Designing a minibinder against a chagasin domain protein

The surface this binder covers is a group of beta strands and their adjoining loops, where hydrophobic side chains lie among polar and acidic ones. It belongs to the proteinase inhibitor I42 chagasin domain-containing protein from Aequorivita. Nothing here is measured in an experiment: structures and binding effects alike are computed predictions.

Target sequence: MSKIKLVTITFTLILFASCAGPYTYKDSGKTVELSVNDVFEIVLEGEPGSGYVWELDEPTSFVRLESISTENESGKDKFIFHFKAVAQGQETIFLEYSKEEAINKNFELKVVVGTLGAVL

Starting binder, 90 residues: QEFEFIKKDDNGIYIFRYRDDKYDYKVFMFIEKDKESGLYKVYFIYIDKDGNEESYTLTIYESVVKNMKDEEIVEFAFRLAKTFIKQELK

This is the structural model for those sequences.
């Protein structure tokens, strides 16, 4: 019997935690599956000095917005929405890139939150 | 708009009104810049209908607001913060 190389066994036993995301504007319109207690980020770009802001206008029920970070990187503003899945259910996260009454862009992400653990 | 700037008081506290179909609160906000990190720390507090005080902190990199006037920075911070207030009032 040829021994399975340790490299092969190590590769098979290395489990990558399924880090869903970060989700970016190109992910708008997608559906993602989560488990309760999963964390994820939505990262959206903005134009510096434009007065436009990415906003979550409708409260969410099955995911909770934990924090918002903003930074400038490579000459663009980054809006980072930090979420945690907190209950089983499904909903759509809506974010809107707006200034006063003007809407420039929309983002949608449907989330389906299952039970605790990696299943469903 | 659900948010309206009222005034900056003598202690440097920014006072806003949050109002929607269900709620009408004053929100108190203080902004400080940490010179070592280059971050603006935004502290905001509101008092719910039962008299419970809720407080939150946001962090904004200086580079995001470097071209803004003080009043614009305050409005920017509140636009980001309104989601937390609405989430907690649900």
């Amino acid at each position: 019997m040829s021994k399975i190389k340790l490299v092969t066994i190590t590769f098979t036993l290395i489990l990558f935690a399924s880090c869903a995301g970060p989700y970016t504007y190109k992910d708008s319109g997608k559906t993602v599956e989560l488990s309760v207690n999963d964390v994820f980020e939505i990262v959206l770009e903005g134009e510096p000095g434009s007065g436009y802001v990415w906003e979550l206008d409708e409260p969410t029920s099955f995911v909770r917005l934990e924090s918002i970070s903003t930074e400038n990187e490579s000459g663009k503003d980054k809006f980072i929405f930090h979420f945690k899945a907190v209950a089983q259910g499904q909903e759509t996260i809506f974010l809107e890139y707006s200034k006063e009454e003007a809407i420039n862009k929309n983002f949608e992400l449907k989330v389906v939150v299952g039970t605790l653990g990696a299943v469903l | 708009q659900e948010f309206e700037f009222i005034k900056k008081d003598d202690n440097g506290i920014y006072i806003f009104r949050y109002r929607d179909d269900k709620y009408d609160y004053k929100v108190f906000m203080f902004i400080e810049k940490d010179k070592e990190s280059g971050l603006y720390k935004v502290y905001f507090i509101y008092i719910d209908k039962d008299g419970n005080e809720e407080s939150y902190t946001l962090t904004i990199y200086e580079s995001v607001v470097k071209n803004m006037k003080d009043e614009e920075i305050v409005e920017f911070a509140f636009r980001l913060a309104k989601t937390f207030i609405k989430q907690e009032l649900k």

At the start, the binder's fifth strand meets target Thr70 and Glu71, its helix lies over target Val53, Glu55, Leu56 and Phe79, and the loop after the helix reaches target Leu65 and Ile68. Each candidate is made from the best design so far and compared with it.

Q: What does R79Y do in the binder's helix?

A: It is expected to reduce affinity. Binder Arg79 hydrogen bonds to the backbone of target Gly51 and Ser98, rests on Val53 and forms a salt bridge with Glu55. Tyrosine lacks arginine's charge and multiple hydrogen bond donors, a likely reason for the loss, although the candidate cannot be placed reliably on the target.

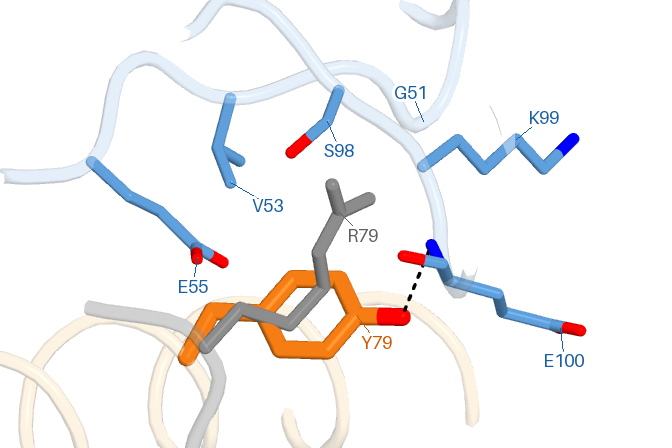
R79Y, with the old side chain in gray, the new one in orange, and target residues including Gly51, Val53, Glu55 and Ser98 in blue. Here and below, any dashes link polar atoms that lie close in one sampled model; a bond that most other predictions lack is treated as absent in the text.

Q: How does V64L+L80H fare, in the loop after the fifth strand and in the helix?

A: The pair is expected to reduce affinity sharply. Binder Val64 sits against target Thr70, Glu71 and Asn72, while Leu80 covers target Val53 and Phe79. The new binding geometry is uncertain. Leucine may crowd the first site, or polar histidine may suit the second poorly.

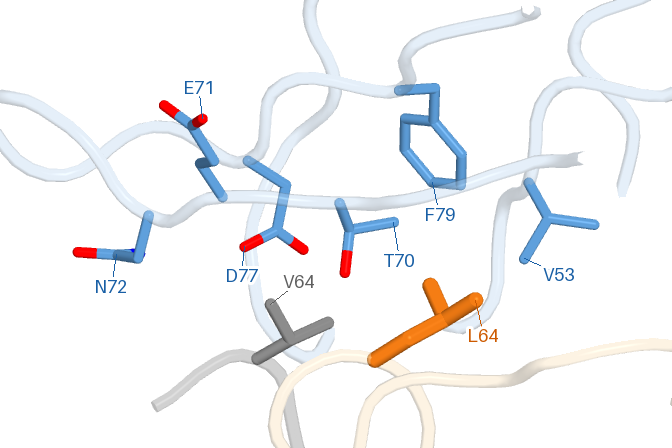
V64L with target residues including Thr70, Glu71, Asn72 and Asp77.

Q: What about I60V+L80E, in the fifth strand and the helix?

A: This is also expected to reduce affinity greatly, and no dependable complex emerges. Binder Ile60 only grazes target Thr70, so suspicion falls on Glu80, which would bring a charge to hydrophobic target Val53 and Phe79. Neither replacement is tested alone, however.

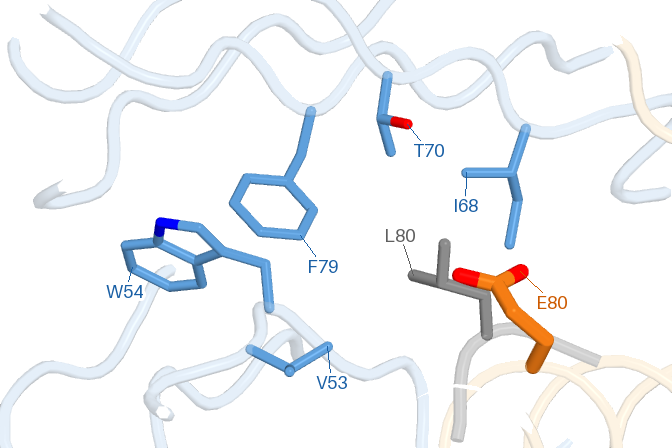
L80E, laid onto the earlier design's pose, near target Val53, Ile68 and Phe79.

Q: What happens with F84D, in the loop after the helix?

A: This single replacement is expected to reduce affinity by a wide margin. Binder Phe84 lies along the target strand from Leu65 to Ile68. Short, charged aspartate probably cannot replace that broad nonpolar contact, though its own placement is unresolved.

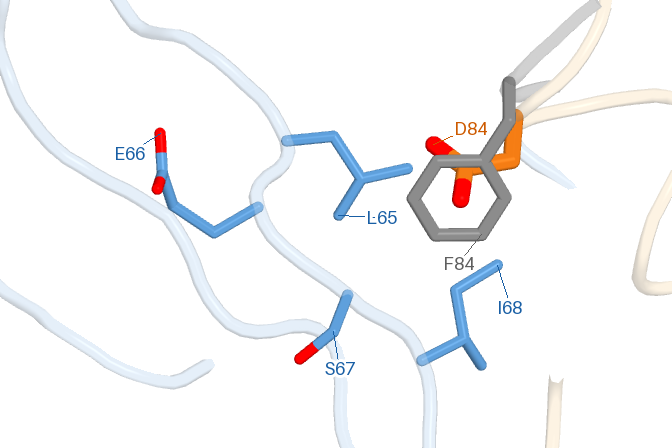
F84D beside target Leu65, Glu66, Ser67 and Ile68.

Q: What comes of Y61A+K86P, in the fifth strand and the loop after the helix?

A: Together they are expected to enhance affinity, and both are carried forward. Like the tyrosine, binder Ala61 touches target Glu71 and forms a backbone hydrogen bond with Thr70, so neither contact needs a ring. Pro86 gives up the lysine's bond to the backbone of target Asp57.

Elsewhere, binder Leu58 settles on target Ile68, binder Thr59 pairs with that residue's backbone, and binder Ile85 meets target Pro59. Binder Thr83 loses its hydrogen bond to target Leu56, and binder Phe84 and Gln87 leave target Glu66 and Arg64, respectively. The longer strand pairing may outweigh these losses, but neither replacement can take sole credit.

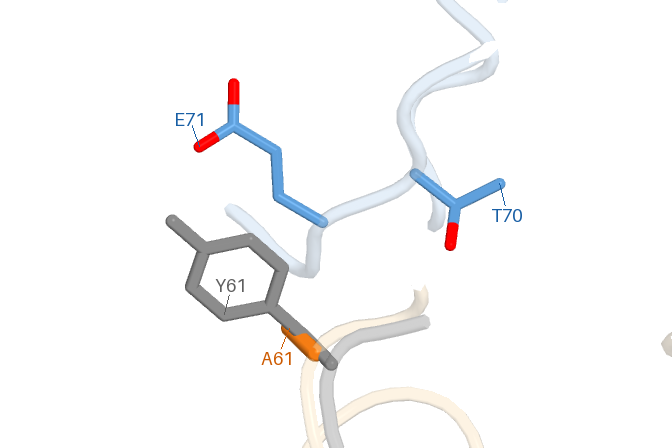
Y61A beside target Thr70 and Glu71.

Q: How does L80A+F84N affect the helix and the loop after it?

A: It is expected to reduce affinity. Binder Leu80 covers target Val53 and Phe79, whereas Ala80 only brushes Ile68. Binder Phe84 lies on target Leu65, Ser67 and Ile68, whereas Asn84 hardly reaches Leu65 and Glu66. The binder shifts, and new hydrogen bonds from its Ser63 to target Gly49 and Asn72 apparently do not repay the lost packing.

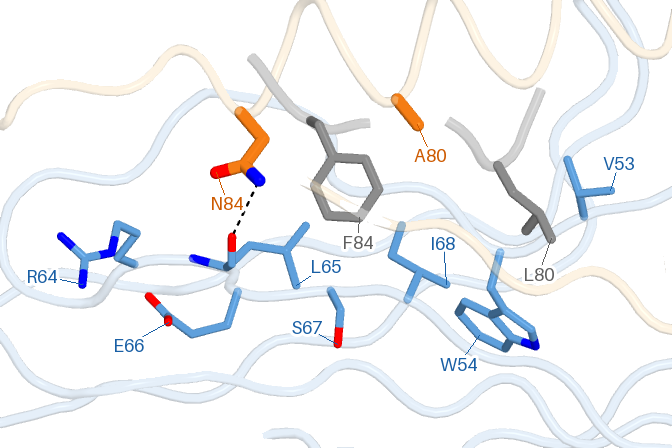
L80A+F84N with target residues including Val53, Leu65, Glu66 and Ile68.

Q: What is the effect of I60T+V64N, in the fifth strand and the following loop?

A: These replacements are expected to reduce affinity substantially. Both put polar groups where nonpolar ones meet target Thr70, and binder Val64 also contacts target Glu71 and Asn72. Shedding water from those groups may be costly, but there is no trustworthy model of the complex to check.

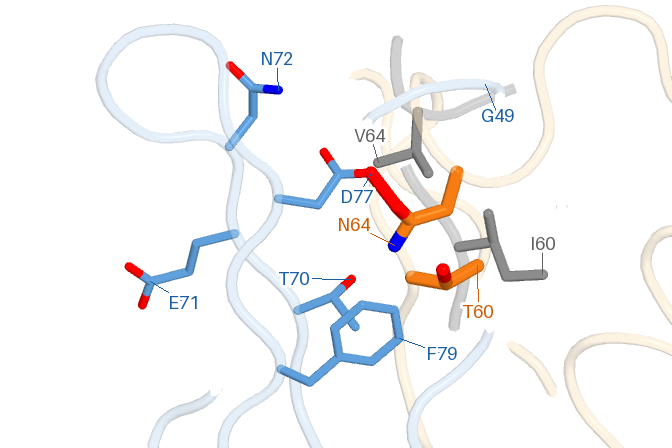
I60T+V64N near target Thr70, Glu71 and Asn72.

Q: What does K33Y+T83S do, in the third strand and the helix?

A: It is expected to enhance affinity greatly, and the candidate becomes the best design so far. Binder Thr83 rests on target Glu55 and Leu56. Ser83 stays against Leu56 and recovers the hydrogen bond to its backbone, while binder Leu80 gains contact with target Thr70. Dropping a methyl group may let the helix seat better. Binder position 33 has no lasting target contact before or after, but an indirect contribution remains possible.

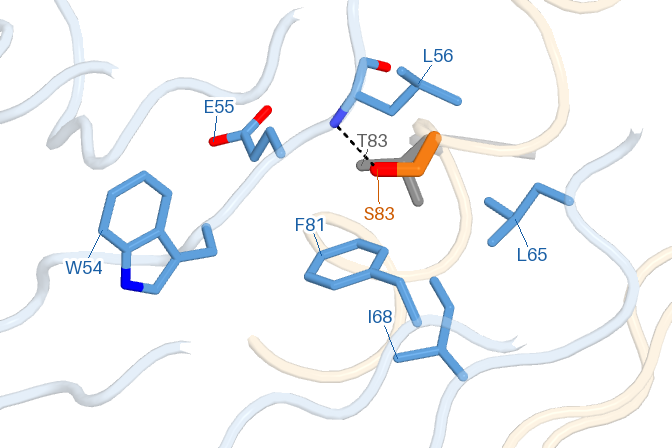
T83S with target residues including Trp54, Glu55 and Leu56.

Q: And Y56V+R79F, in the fifth strand and the helix?

A: This pair is expected to reduce affinity steeply. At binder position 79, phenylalanine merely leans on target Glu55, losing arginine's salt bridge, its Val53 contact and its bonds to Gly51 and Ser98. Binder Val56 also loses the tyrosine's faint touch on target Leu65 and Glu66. Taken with R79Y, this suggests that a ring cannot stand in for arginine's polar interactions.

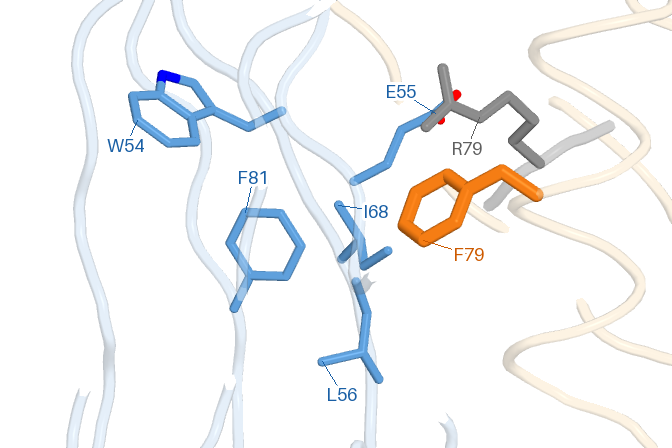
R79F, with the old binder laid onto the new pose, near target Trp54, Glu55 and Leu56.

Q: How does T59I fare in the fifth strand?

A: On its own, it is expected to reduce affinity. Binder Ile59 keeps threonine's backbone hydrogen bonds with target Ile68 and Thr70 and adds packing against Ser69. The contacts do not explain the decline.

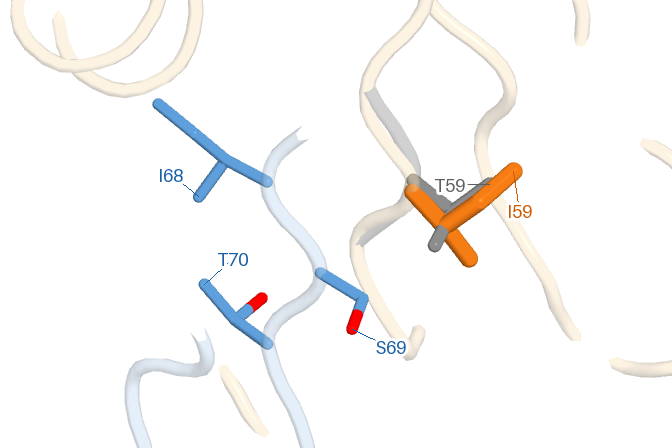
T59I alongside target Ile68, Ser69 and Thr70.

Q: What if a fourth-strand replacement joins it, as F44L+T59I?

A: The combination is expected to leave affinity about unchanged and is not kept. Ile59 makes the same contacts as in the previous candidate, and neither residue at binder position 44 steadily touches the target. Binder Thr57 gains a hydrogen bond to target Ser67, and target Thr70 meets binder Phe76 in place of Leu80. F44L may offset the cost of T59I by adjusting the binder's own packing.

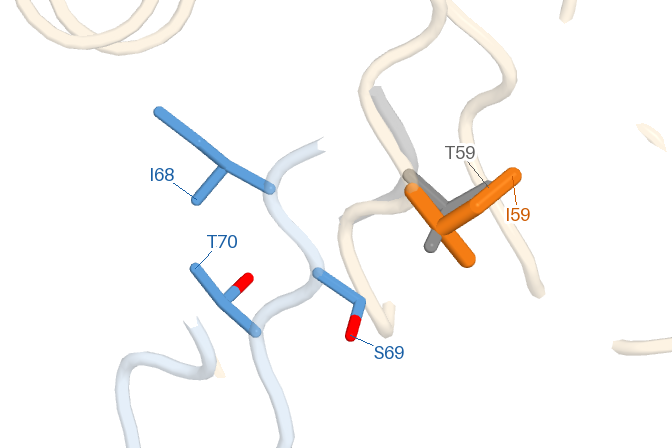
T59I in the F44L+T59I candidate, with target Ile68, Ser69 and Thr70.

Q: What follows from A61V+S63R, where the fifth strand runs into a loop?

A: It is expected to reduce affinity markedly. Binder Val61 still touches target Glu71 and bonds to Thr70, but no longer backbone to backbone. Binder Arg63 lies against target Asn72, which serine only skims, and binder Leu80 leaves target Thr70. Disturbed strand pairing is a plausible cause, and either replacement could be responsible.

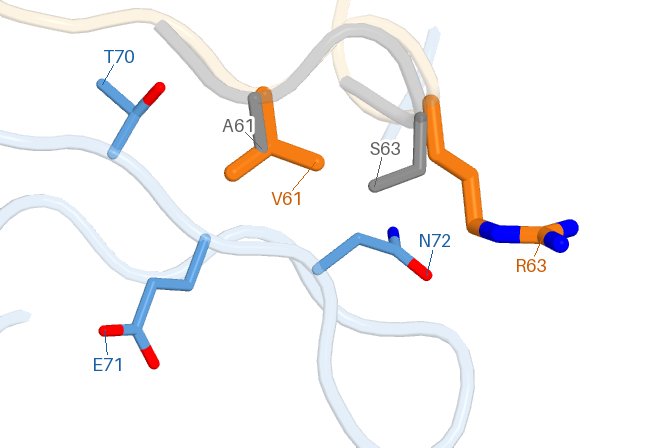
A61V+S63R beside target Thr70, Glu71 and Asn72.

Q: What about L58A+I60A, both in the fifth strand?

A: The two alanines are expected to reduce affinity strongly. Binder position 58 still meets target Ile68 and position 60 still grazes Thr70, although binder Leu80 loses target Val53. Such modest changes hardly explain the size of the loss; the larger side chains may help support the binder's fold.

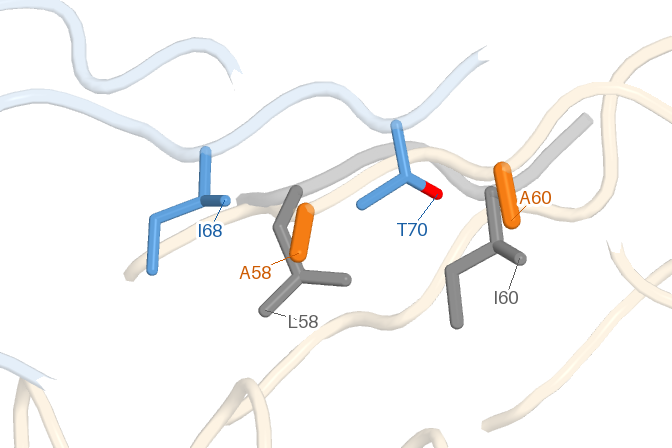
L58A+I60A with target Ile68 and Thr70.

Q: What does A61N do in the same strand?

A: Asparagine here is expected to enhance affinity, and it is carried forward. Binder Asn61 retains alanine's backbone pairing with target Thr70 and its contact with Glu71, while binder Ile85 newly reaches target Leu56. The gain belongs to this replacement, though its unchanged local contacts do not show why.

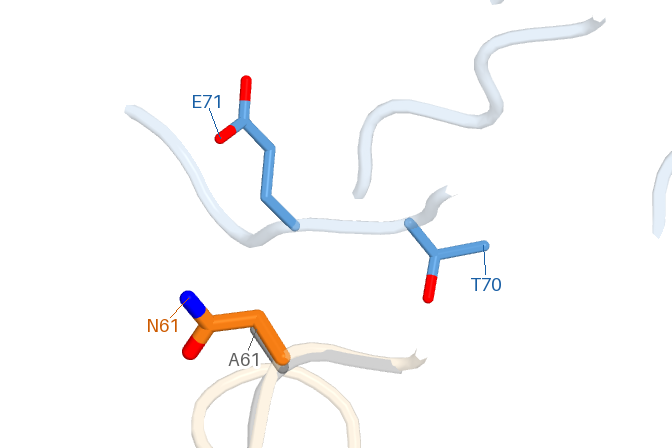
A61N next to target Thr70 and Glu71.

Q: How does Q1E fare at the binder's amino terminus?

A: It is expected to make little difference to affinity and is not adopted. Neither glutamine nor glutamate holds a stable contact with the target, which probably explains why the added charge matters so little.

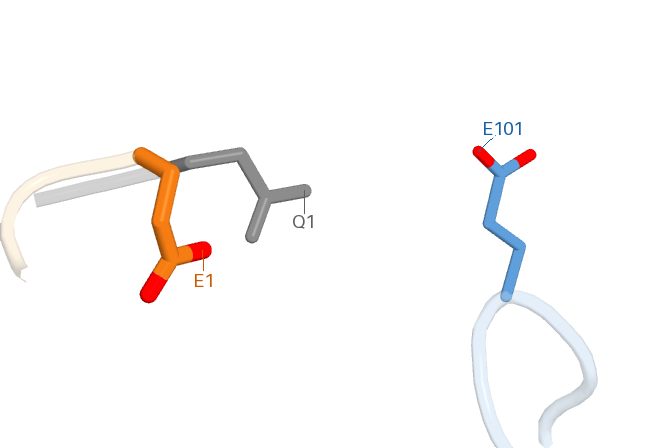
Q1E with target Glu101.

Q: What happens with L80Q+F84D, in the helix and the loop after it?

A: The pair is expected to reduce affinity severely, and the binder sits differently. Binder Gln80 leaves leucine's site on target Val53, Thr70 and Phe79, instead touching Leu65 and Ile68 and hydrogen bonding to Glu55 and the Leu56 backbone. Binder Asp84 abandons target Leu65, Ser67 and Ile68 and scarcely reaches Ser61. Again, new polar bonds seem a poor exchange for hydrophobic packing.

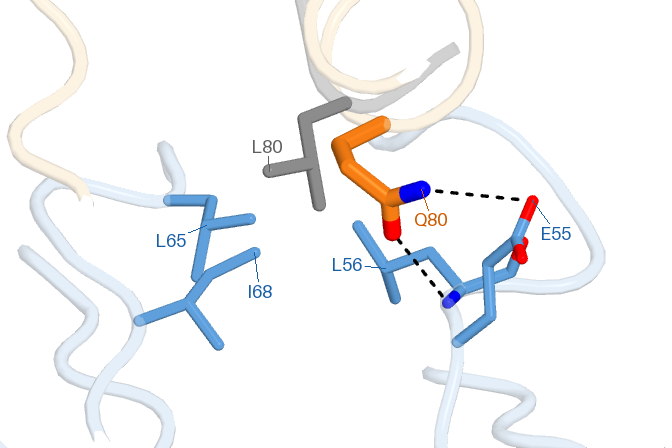
L80Q, with the old binder laid onto the new pose, near target Glu55, Leu56, Leu65 and Ile68.

The best design overall carries K33Y+Y61N+T83S+K86P. These replacements are expected to enhance affinity greatly over the start, and the interface is predicted with confidence.

Final binder: QEFEFIKKDDNGIYIFRYRDDKYDYKVFMFIEYDKESGLYKVYFIYIDKDGNEESYTLTINESVVKNMKDEEIVEFAFRLAKSFIPQELK

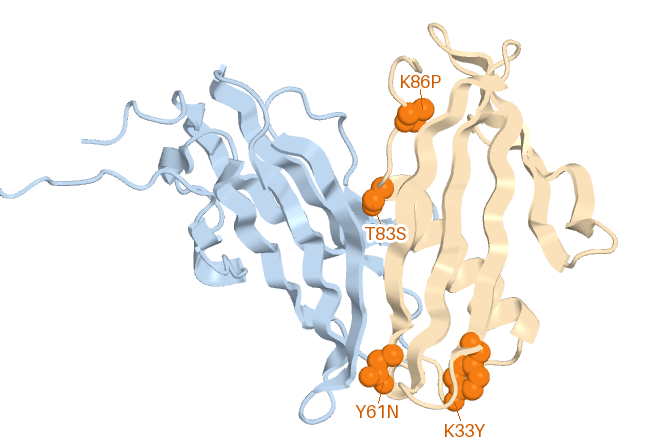
The whole final complex, with the target in pale blue, the binder in pale orange and side chains that differ from the start as orange spheres.

The predictions favor a binder that pairs a strand with this target's backbone, through binder Thr59 and Asn61 against target Ile68 and Thr70. Threonine is preferred to isoleucine at position 59 when changed alone, and asparagine to alanine at 61. Beside that strand they favor large hydrophobic side chains: binder Phe76 and Leu80 over target Val53 and Phe79, and binder Phe84 on target Leu65, Ser67 and Ile68. Binder Val64 and Ile85 extend the packing, though Phe76 and Ile85 are never varied.

The favored polar side chains reach the target's backbone: binder Arg79 to Gly51 and Ser98, and binder Ser83 to Leu56. The salt bridge to target Glu55 is absent from the final model, so arginine's hydrogen bonds may matter more.

The predictions argue against aromatic rings at binder position 79 and aspartate at 84. On the less direct evidence of paired replacements, they also discourage small or polar residues at 80, shrinking Leu58 and Ile60, replacing Val64, and combining valine at 61 with arginine at 63.